A glutamate projecting from a helix was the most distinctive residue of this site, a negative charge beside a largely nonpolar patch. The target was a SnoaL-like domain-containing protein from Streptosporangiales, possibly a single domain of it, and the binder was a 68-residue minibinder.

Target sequence: MKEHMMSREVAKEPRDLSRLFFERVNAGDVGGVVELFEPDAVSRFPDGTLAVGHDQLRAAFEELVASGVEFSAVDDRPSLVNGDLAMTSRHLPIGDVPVEVARRQADGSWRWVLDWANVLTS

Starting binder sequence: SEKEKVKELIKKGNKFAIYLIKDKIFKKYAKSEEAKKLKEKFLKELKKAAKKGDKEKLIKLVDEVFEN

The two are predicted to dock like this:
Amino acid sequence: MKEHMMSREVAKEPRDLSRLFFERVNAGDVGGVVELFEPDAVSRFPDGTLAVGHDQLRAAFEELVASGVEFSAVDDRPSLVNGDLAMTSRHLPIGDVPVEVARRQADGSWRWVLDWANVLTS
Amino acid sequence: SEKEKVKELIKKGNKFAIYLIKDKIFKKYAKSEEAKKLKEKFLKELKKAAKKGDKEKLIKLVDEVFEN
Repeated sequence: MKEHMMSREVAKEPRDLSRLFFERVNAGDVGGVVELFEPDAVSRFPDGTLAVGHDQLRAAFEELVASGVEFSAVDDRPSLVNGDLAMTSRHLPIGDVPVEVARRQADGSWRWVLDWANVLTS
Repeated sequence: SEKEKVKELIKKGNKFAIYLIKDKIFKKYAKSEEAKKLKEKFLKELKKAAKKGDKEKLIKLVDEVFEN
């Protein structure tokens, strides 16, 4: 007898990544958040520390979920797309401007490879 | 309380406590030119304290910004 596993929605366009990120963080779905990143992705967090790869990203997003932060829905700025690479960004209500680089996967979905949590820091 | 929960996050070194503090600052000090100056002051103090890992200053800022 096999357990029936529901597949998670994939990001069909670069702008889907932030919507899925906010939804999954708000739902406490750390595994689903990590899936939005390539296995070797690098994120830079507000304190300037880095998470490199899925293990470190998972630990950081467990900490994010544990903080109780909830994200409002926010429309992305128009993605800047060149072939299999895209740049994504948005203006958060807390004043931060995250900027990310996404890459098209073999199945046509998108994942983040680089993540700078707030480019407005001086 | 919200204030005490944020203080506990700071004490634990949770790197995302800053998001909760920013959210409160932006909501509380958004409405007038005088409030905007105070918002900018608190955001500068927050950035400096967070960069240094100065938990005592972060807690003092939380006391000032949250619930009286």

All structures and changes in binding described here were computed, not measured.

That glutamate, target Glu63, initially formed hydrogen bonds with binder Asn14 and the backbone of binder Lys15, whose side chain added a salt bridge. From the binder's second helix, Phe16 and Tyr19 covered the nonpolar patch around target Leu64, while Lys22 and Phe26 reached the target loop containing Ile94.

## Trial 1: positions 9, 16 and 47

The variant carrying p.Leu9Ala, p.Phe16Leu and p.Lys47Leu was predicted to bind far less tightly than the starting design. Binder Leu9, in the first helix, had rested on target Ser67, and Phe16 on target Phe45, Ala60, Glu63 and Leu64. Binder Lys47, in the third helix, had only grazed the target's C-terminus. Smaller side chains at 9 and 16 may have left gaps, but no reliable binding arrangement emerged to show this.

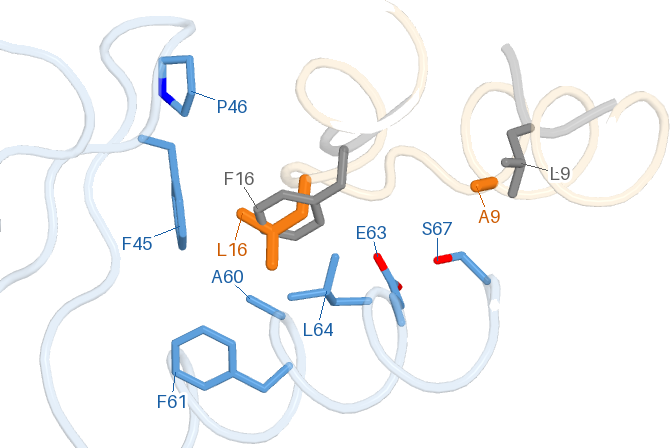
Binder p.Phe16Leu and p.Leu9Ala near target Phe45, Leu64 and Ser67, with old side chains gray, new ones orange and target residues blue. Each close-up shows one of several predicted models, with close polar atoms joined by dashes; only those that persist from model to model count as bonds in the text.

## Trial 2: positions 16, 20 and 23

With p.Phe16Tyr, p.Leu20Glu and p.Asp23Gln, all in the second helix, predicted binding was far worse than for the best design so far. The variant could not be placed with confidence. Tyrosine added a hydroxyl to a closely packed ring, and glutamate put a charge where leucine had met target Val69; either could be costly to bury. Binder Asp23 had merely brushed target Ile94.

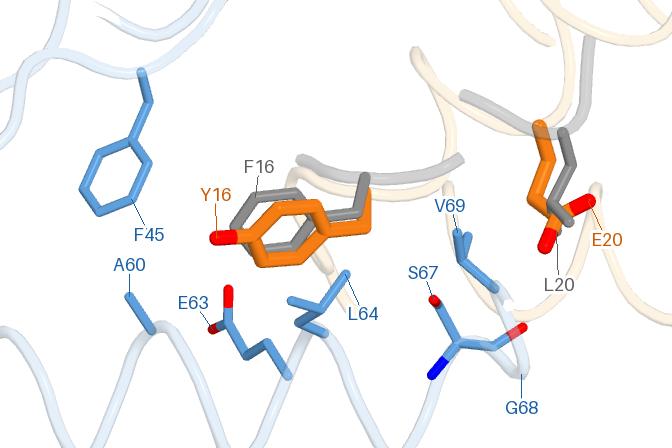
Binder p.Phe16Tyr and p.Leu20Glu near target Phe45, Glu63, Leu64 and Val69.

## Trial 3: positions 19 and 23

After p.Tyr19Phe and p.Asp23Glu, the modelled interface was less stable. Without its hydroxyl, the binder's ring kept target Val69 and Ile94 and gained Phe71, but lost Pro46 and Leu64. The longer Glu23 settled against target Ile94. The ring's changed seating may explain the decline, though neither substitution was tested separately.

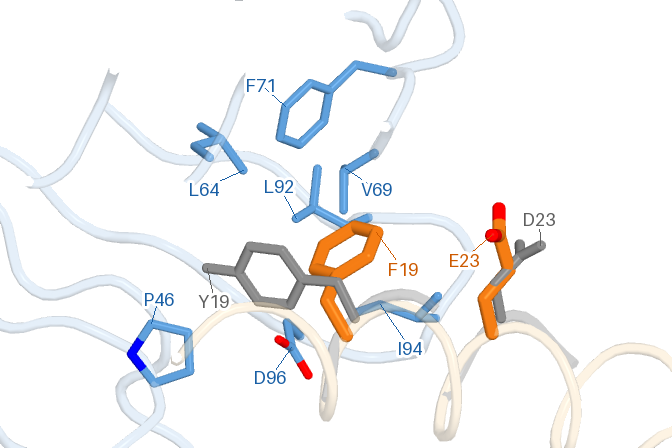
Binder p.Tyr19Phe and p.Asp23Glu among target Pro46, Leu64, Phe71 and Ile94.

## Trial 4: positions 23 and 31

The p.Asp23Ser and p.Lys31Asp variant was expected to bind about as tightly as the best design so far, and was not kept. Serine skimmed target Ile94 just as aspartate had, and binder loop position 31 made no lasting contact with either charge.

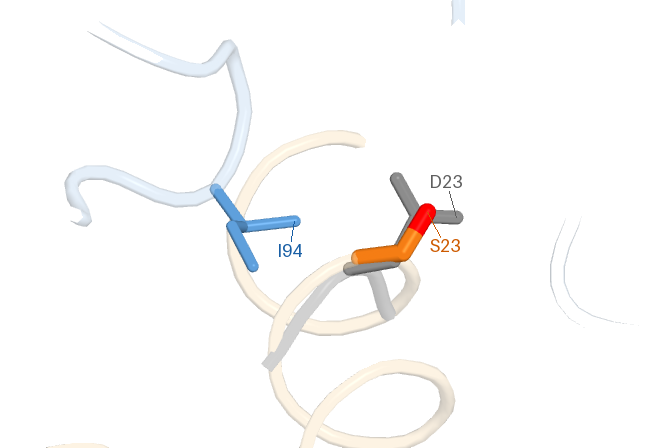
Binder p.Asp23Ser beside target Ile94.

## Trial 5: positions 15 and 16

With p.Lys15Arg and p.Phe16Met, the binder was predicted to bind far worse. No dependable model of the complex resulted. Arginine preserved the positive charge in the loop facing target Glu63, whereas flexible methionine lacked phenylalanine's broad, flat face, making it the likelier cause.

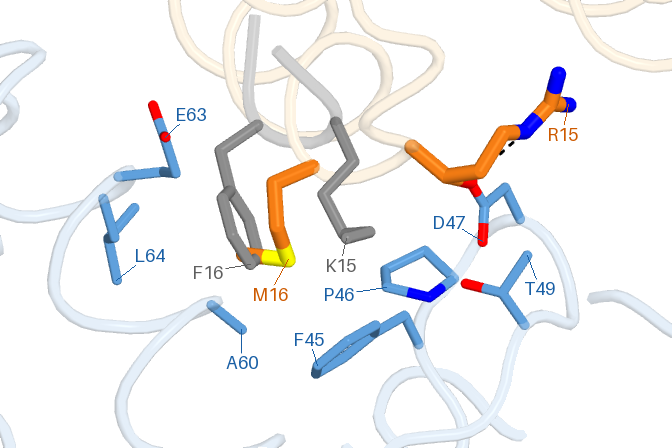
Binder p.Phe16Met and p.Lys15Arg near target Phe45, Asp47, Glu63 and Leu64.

## Trial 6: positions 20, 22 and 26

The interface after p.Leu20Met, p.Lys22Asn and p.Phe26His was computed to be far less stable, and its geometry was uncertain. Short, neutral asparagine could not replace the salt bridge from binder Lys22 to target Asp96. Histidine offered a more polar ring to target Ile94 and Gly95, and methionine a more flexible chain to Val69. Any of these might have contributed.

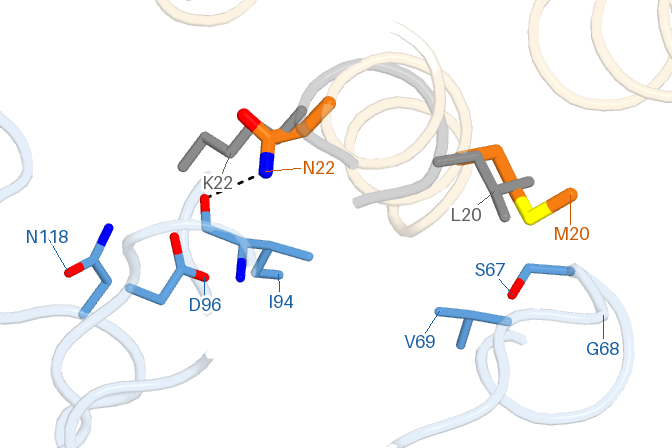
Binder p.Leu20Met and p.Lys22Asn near target Val69, Ile94 and Asp96.

## Trial 7: positions 14 and 20

The p.Asn14Ser and p.Leu20Lys variant was predicted to bind much less tightly. Binder Asn14, in the loop, had packed against target Glu63 and hydrogen-bonded to its backbone; serine still bonded to that residue but lost the packing and the backbone bond. Lys20 kept target Val69 and added a hydrogen bond to the Gly68 backbone. Weaker anchoring or a charge beside valine may have outweighed that addition.

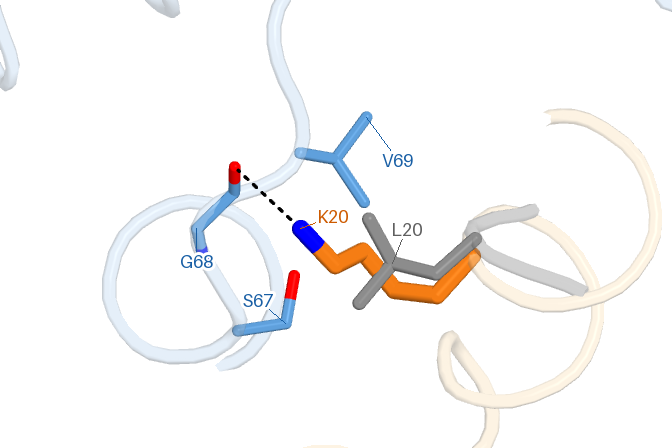
Binder p.Leu20Lys near target Ser67, Gly68 and Val69.

## Trial 8: positions 16, 19 and 22

Next to the best design so far, the p.Phe16Tyr, p.Tyr19Leu and p.Lys22Phe variant had far worse predicted binding. Its position on the target was unresolved. Both rings over target Leu64 had been altered and the charge paired with target Asp96 removed, so there were several possible causes.

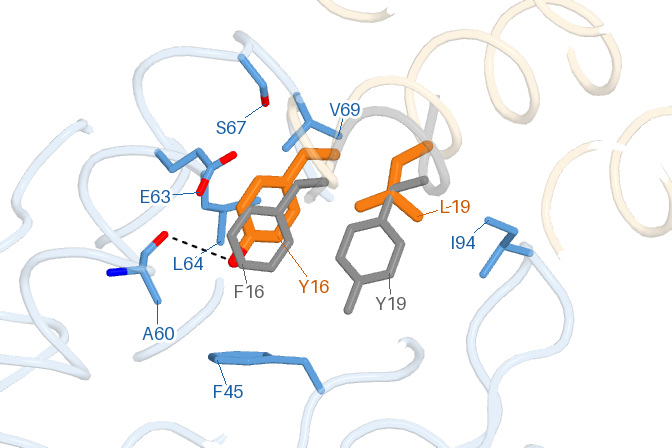
Binder p.Phe16Tyr and p.Tyr19Leu near target Phe45, Leu64, Val69 and Ile94.

## Trial 9: positions 9, 16 and 26

After p.Leu9Val, p.Phe16Val and p.Phe26Tyr, the modelled interface was much less stable, with no trustworthy placement. Valine is short and less suited to helices, and probably could not span target Phe45 to Leu64 as binder Phe16 had. The effects of the shorter side chain by target Ser67 and the added hydroxyl near Ile94 could not be separated from this.

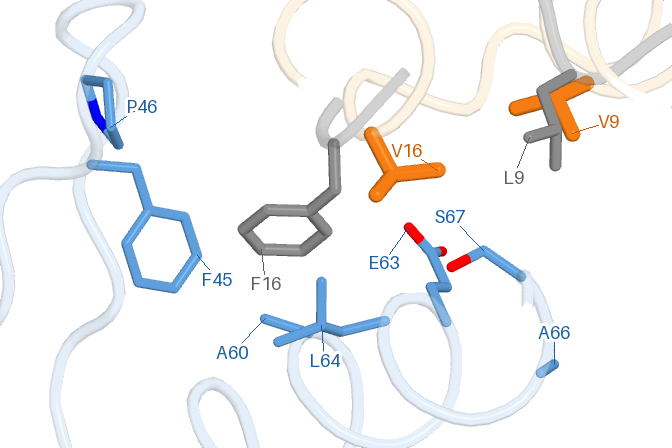
Binder p.Phe16Val and p.Leu9Val near target Phe45, Leu64 and Ser67.

## Trial 10: positions 15 and 20

The p.Lys15Arg and p.Leu20His variant was expected to bind about as tightly as the starting design, which stayed in place. Binder Arg15 retained the bonds to target Glu63 and added a hydrogen bond to Thr49. His20 kept target Val69 and bonded to the Ser67 backbone. The extra bonds brought no net gain, but this tolerance of arginine cast further suspicion on Met16 in trial 5.

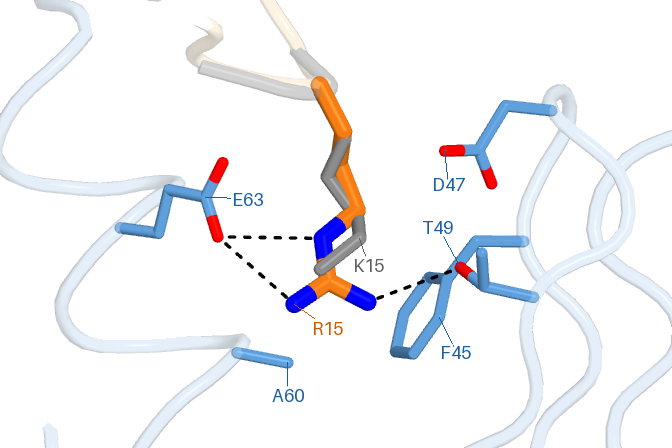
Binder p.Lys15Arg among target Phe45, Asp47, Thr49 and Glu63.

## Trial 11: positions 23 and 65

With p.Asp23Gly and p.Val65Ile, the binder was predicted to bind about equally well, and neither substitution was retained. Even without a side chain, position 23 made the same glancing contact with target Ile94. Position 65, in the binder's fourth helix, had no persistent target contact before or after.

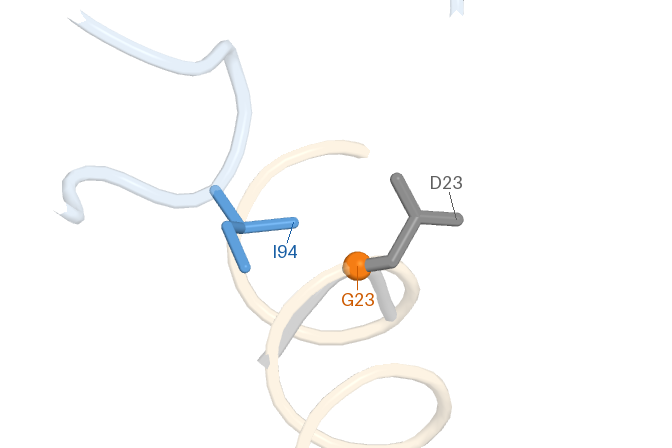
Binder p.Asp23Gly beside target Ile94.

## Trial 12: positions 15 and 47

The interface after p.Lys15Arg and p.Lys47Asp was predicted to be more stable, and this became the best design so far. Binder Arg15 again bonded to target Glu63 and Thr49, now packing against Ala60 instead of target Asp47. The binder's own Asp47 rested on target Thr121, which lysine had scarcely reached. Binder Lys51 also met target Asp47, despite nearing the like-charged Arg44. Removing a positive charge may have let the third helix settle closer, though the gain belonged to the pair.

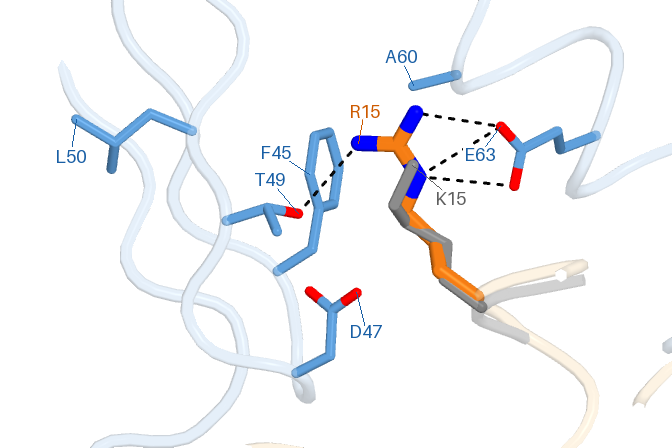
Binder p.Lys15Arg among target Phe45, Thr49, Ala60 and Glu63.

## Trial 13: positions 15 and 20

The p.Arg15Lys and p.Leu20Phe variant was computed to bind about as tightly as the best design so far, so Arg15 and Leu20 stayed. Lysine lost the bond to target Thr49 but still paired with Glu63. Phe20 spread across target Ser67, Gly68 and Val69, while binder Tyr19 lost a contact it had acquired with Phe71. Gains and losses may have cancelled, or either positive side chain may have sufficed.

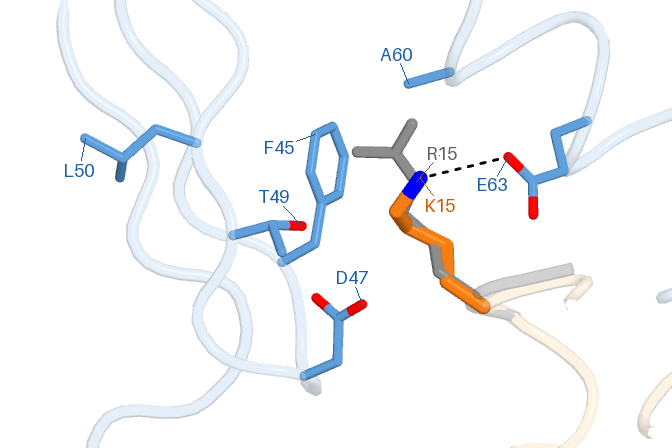
Binder p.Arg15Lys near target Phe45, Asp47, Thr49 and Glu63.

## Trial 14: positions 16, 19 and 22

With p.Phe16Leu, p.Tyr19Phe and p.Lys22Glu, predicted binding was far worse, and no convincing complex emerged. The first two substitutions had each appeared in a weaker variant. Glutamate also put a negative charge where lysine had paired with target Asp96, plausibly turning attraction into repulsion.

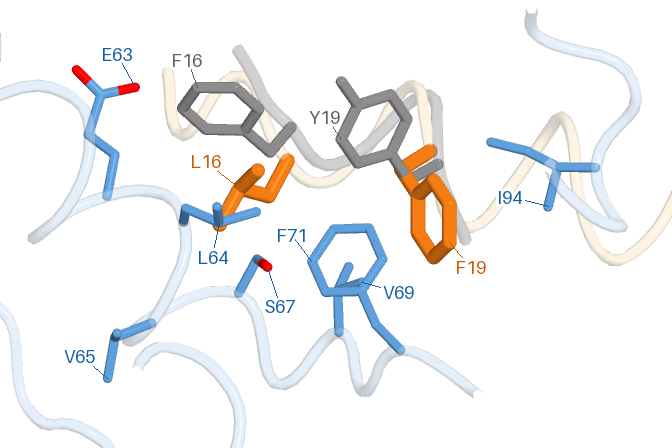
Binder p.Tyr19Phe and p.Phe16Leu, laid onto the earlier design's pose, near target Leu64, Val69, Phe71 and Ile94.

## Trial 15: positions 11, 26 and 31

After p.Lys11Arg, p.Phe26Tyr and p.Lys31Gly, the modelled interface was more stable, and all three were carried forward. Binder Tyr26 lay against target Ile94 and Gly95 just as phenylalanine had. Neither position 11, in the first helix, nor loop position 31 touched the target steadily before or after. The contacts did not explain the gain.

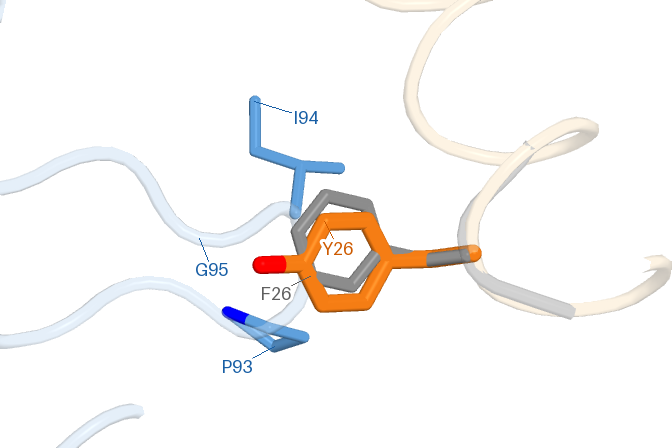
Binder p.Phe26Tyr beside target Pro93, Ile94 and Gly95.

## Trial 16: positions 16, 20 and 50

The p.Phe16Arg, p.Leu20Ile and p.Ala50Leu variant was predicted to bind far less tightly, and could not be positioned reliably. Arginine brought a charge into a mostly nonpolar space, which nearby target Glu63 may have been unable to offset. Isoleucine changed the branching beside target Val69, and leucine added third-helix bulk where alanine had lightly touched target Asp47.

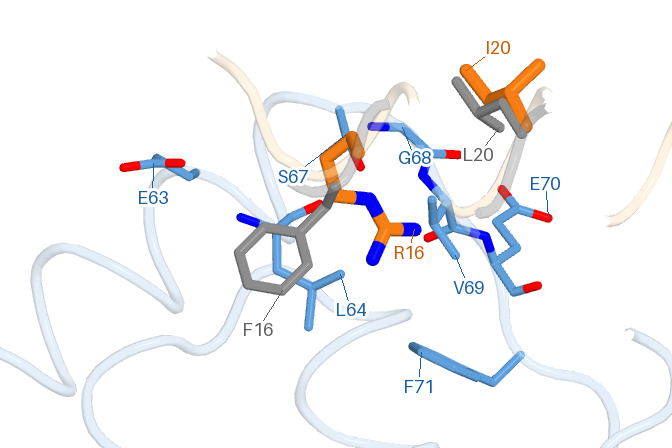
Binder p.Phe16Arg and p.Leu20Ile, laid onto the earlier design's pose, near target Glu63, Leu64 and Val69.

## What the predictions favored

The best design overall came from trial 15 and carried p.Lys11Arg, p.Lys15Arg, p.Phe26Tyr, p.Lys31Gly and p.Lys47Asp. Its interface was modelled with confidence, and its predicted binding was far better than the starting design's.

Final binder sequence: SEKEKVKELIRKGNRFAIYLIKDKIYKKYAGSEEAKKLKEKFLKELDKAAKKGDKEKLIKLVDEVFEN

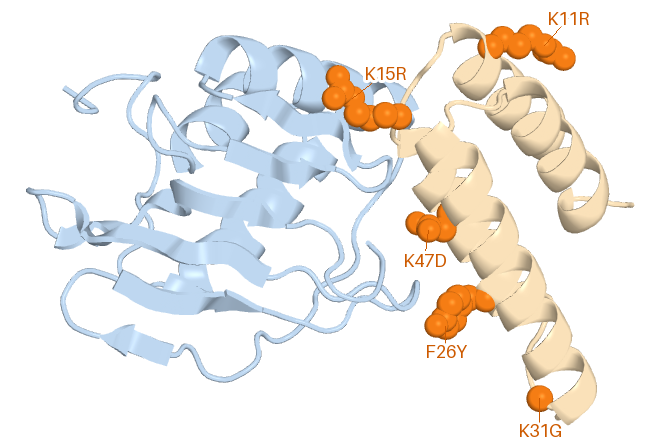
The final complex, with the target pale blue, the binder pale orange and side chains that differ from the start as orange spheres.

The predictions favored phenylalanine at binder position 16 and tyrosine at 19, covering the target's nonpolar patch. Every variant lacking Phe16 fared far worse, although each carried other substitutions too. Around target Glu63, they favored Asn14 and a positive side chain at 15. Along the target's Ile94 loop, they favored Lys22 opposite Asp96 and phenylalanine or tyrosine at 26.

Binder Leu9 and Ile18 supplied outer packing, and aspartate at binder position 47, introduced with Arg15, suited the target's C-terminus. Position 20 accepted leucine, histidine or phenylalanine against target Val69, while 23 tolerated small residues. The changes to avoid, on these predictions, were replacing either central ring, removing the positive charge at 22, shortening Asn14 or Leu9, and putting a charge at 20.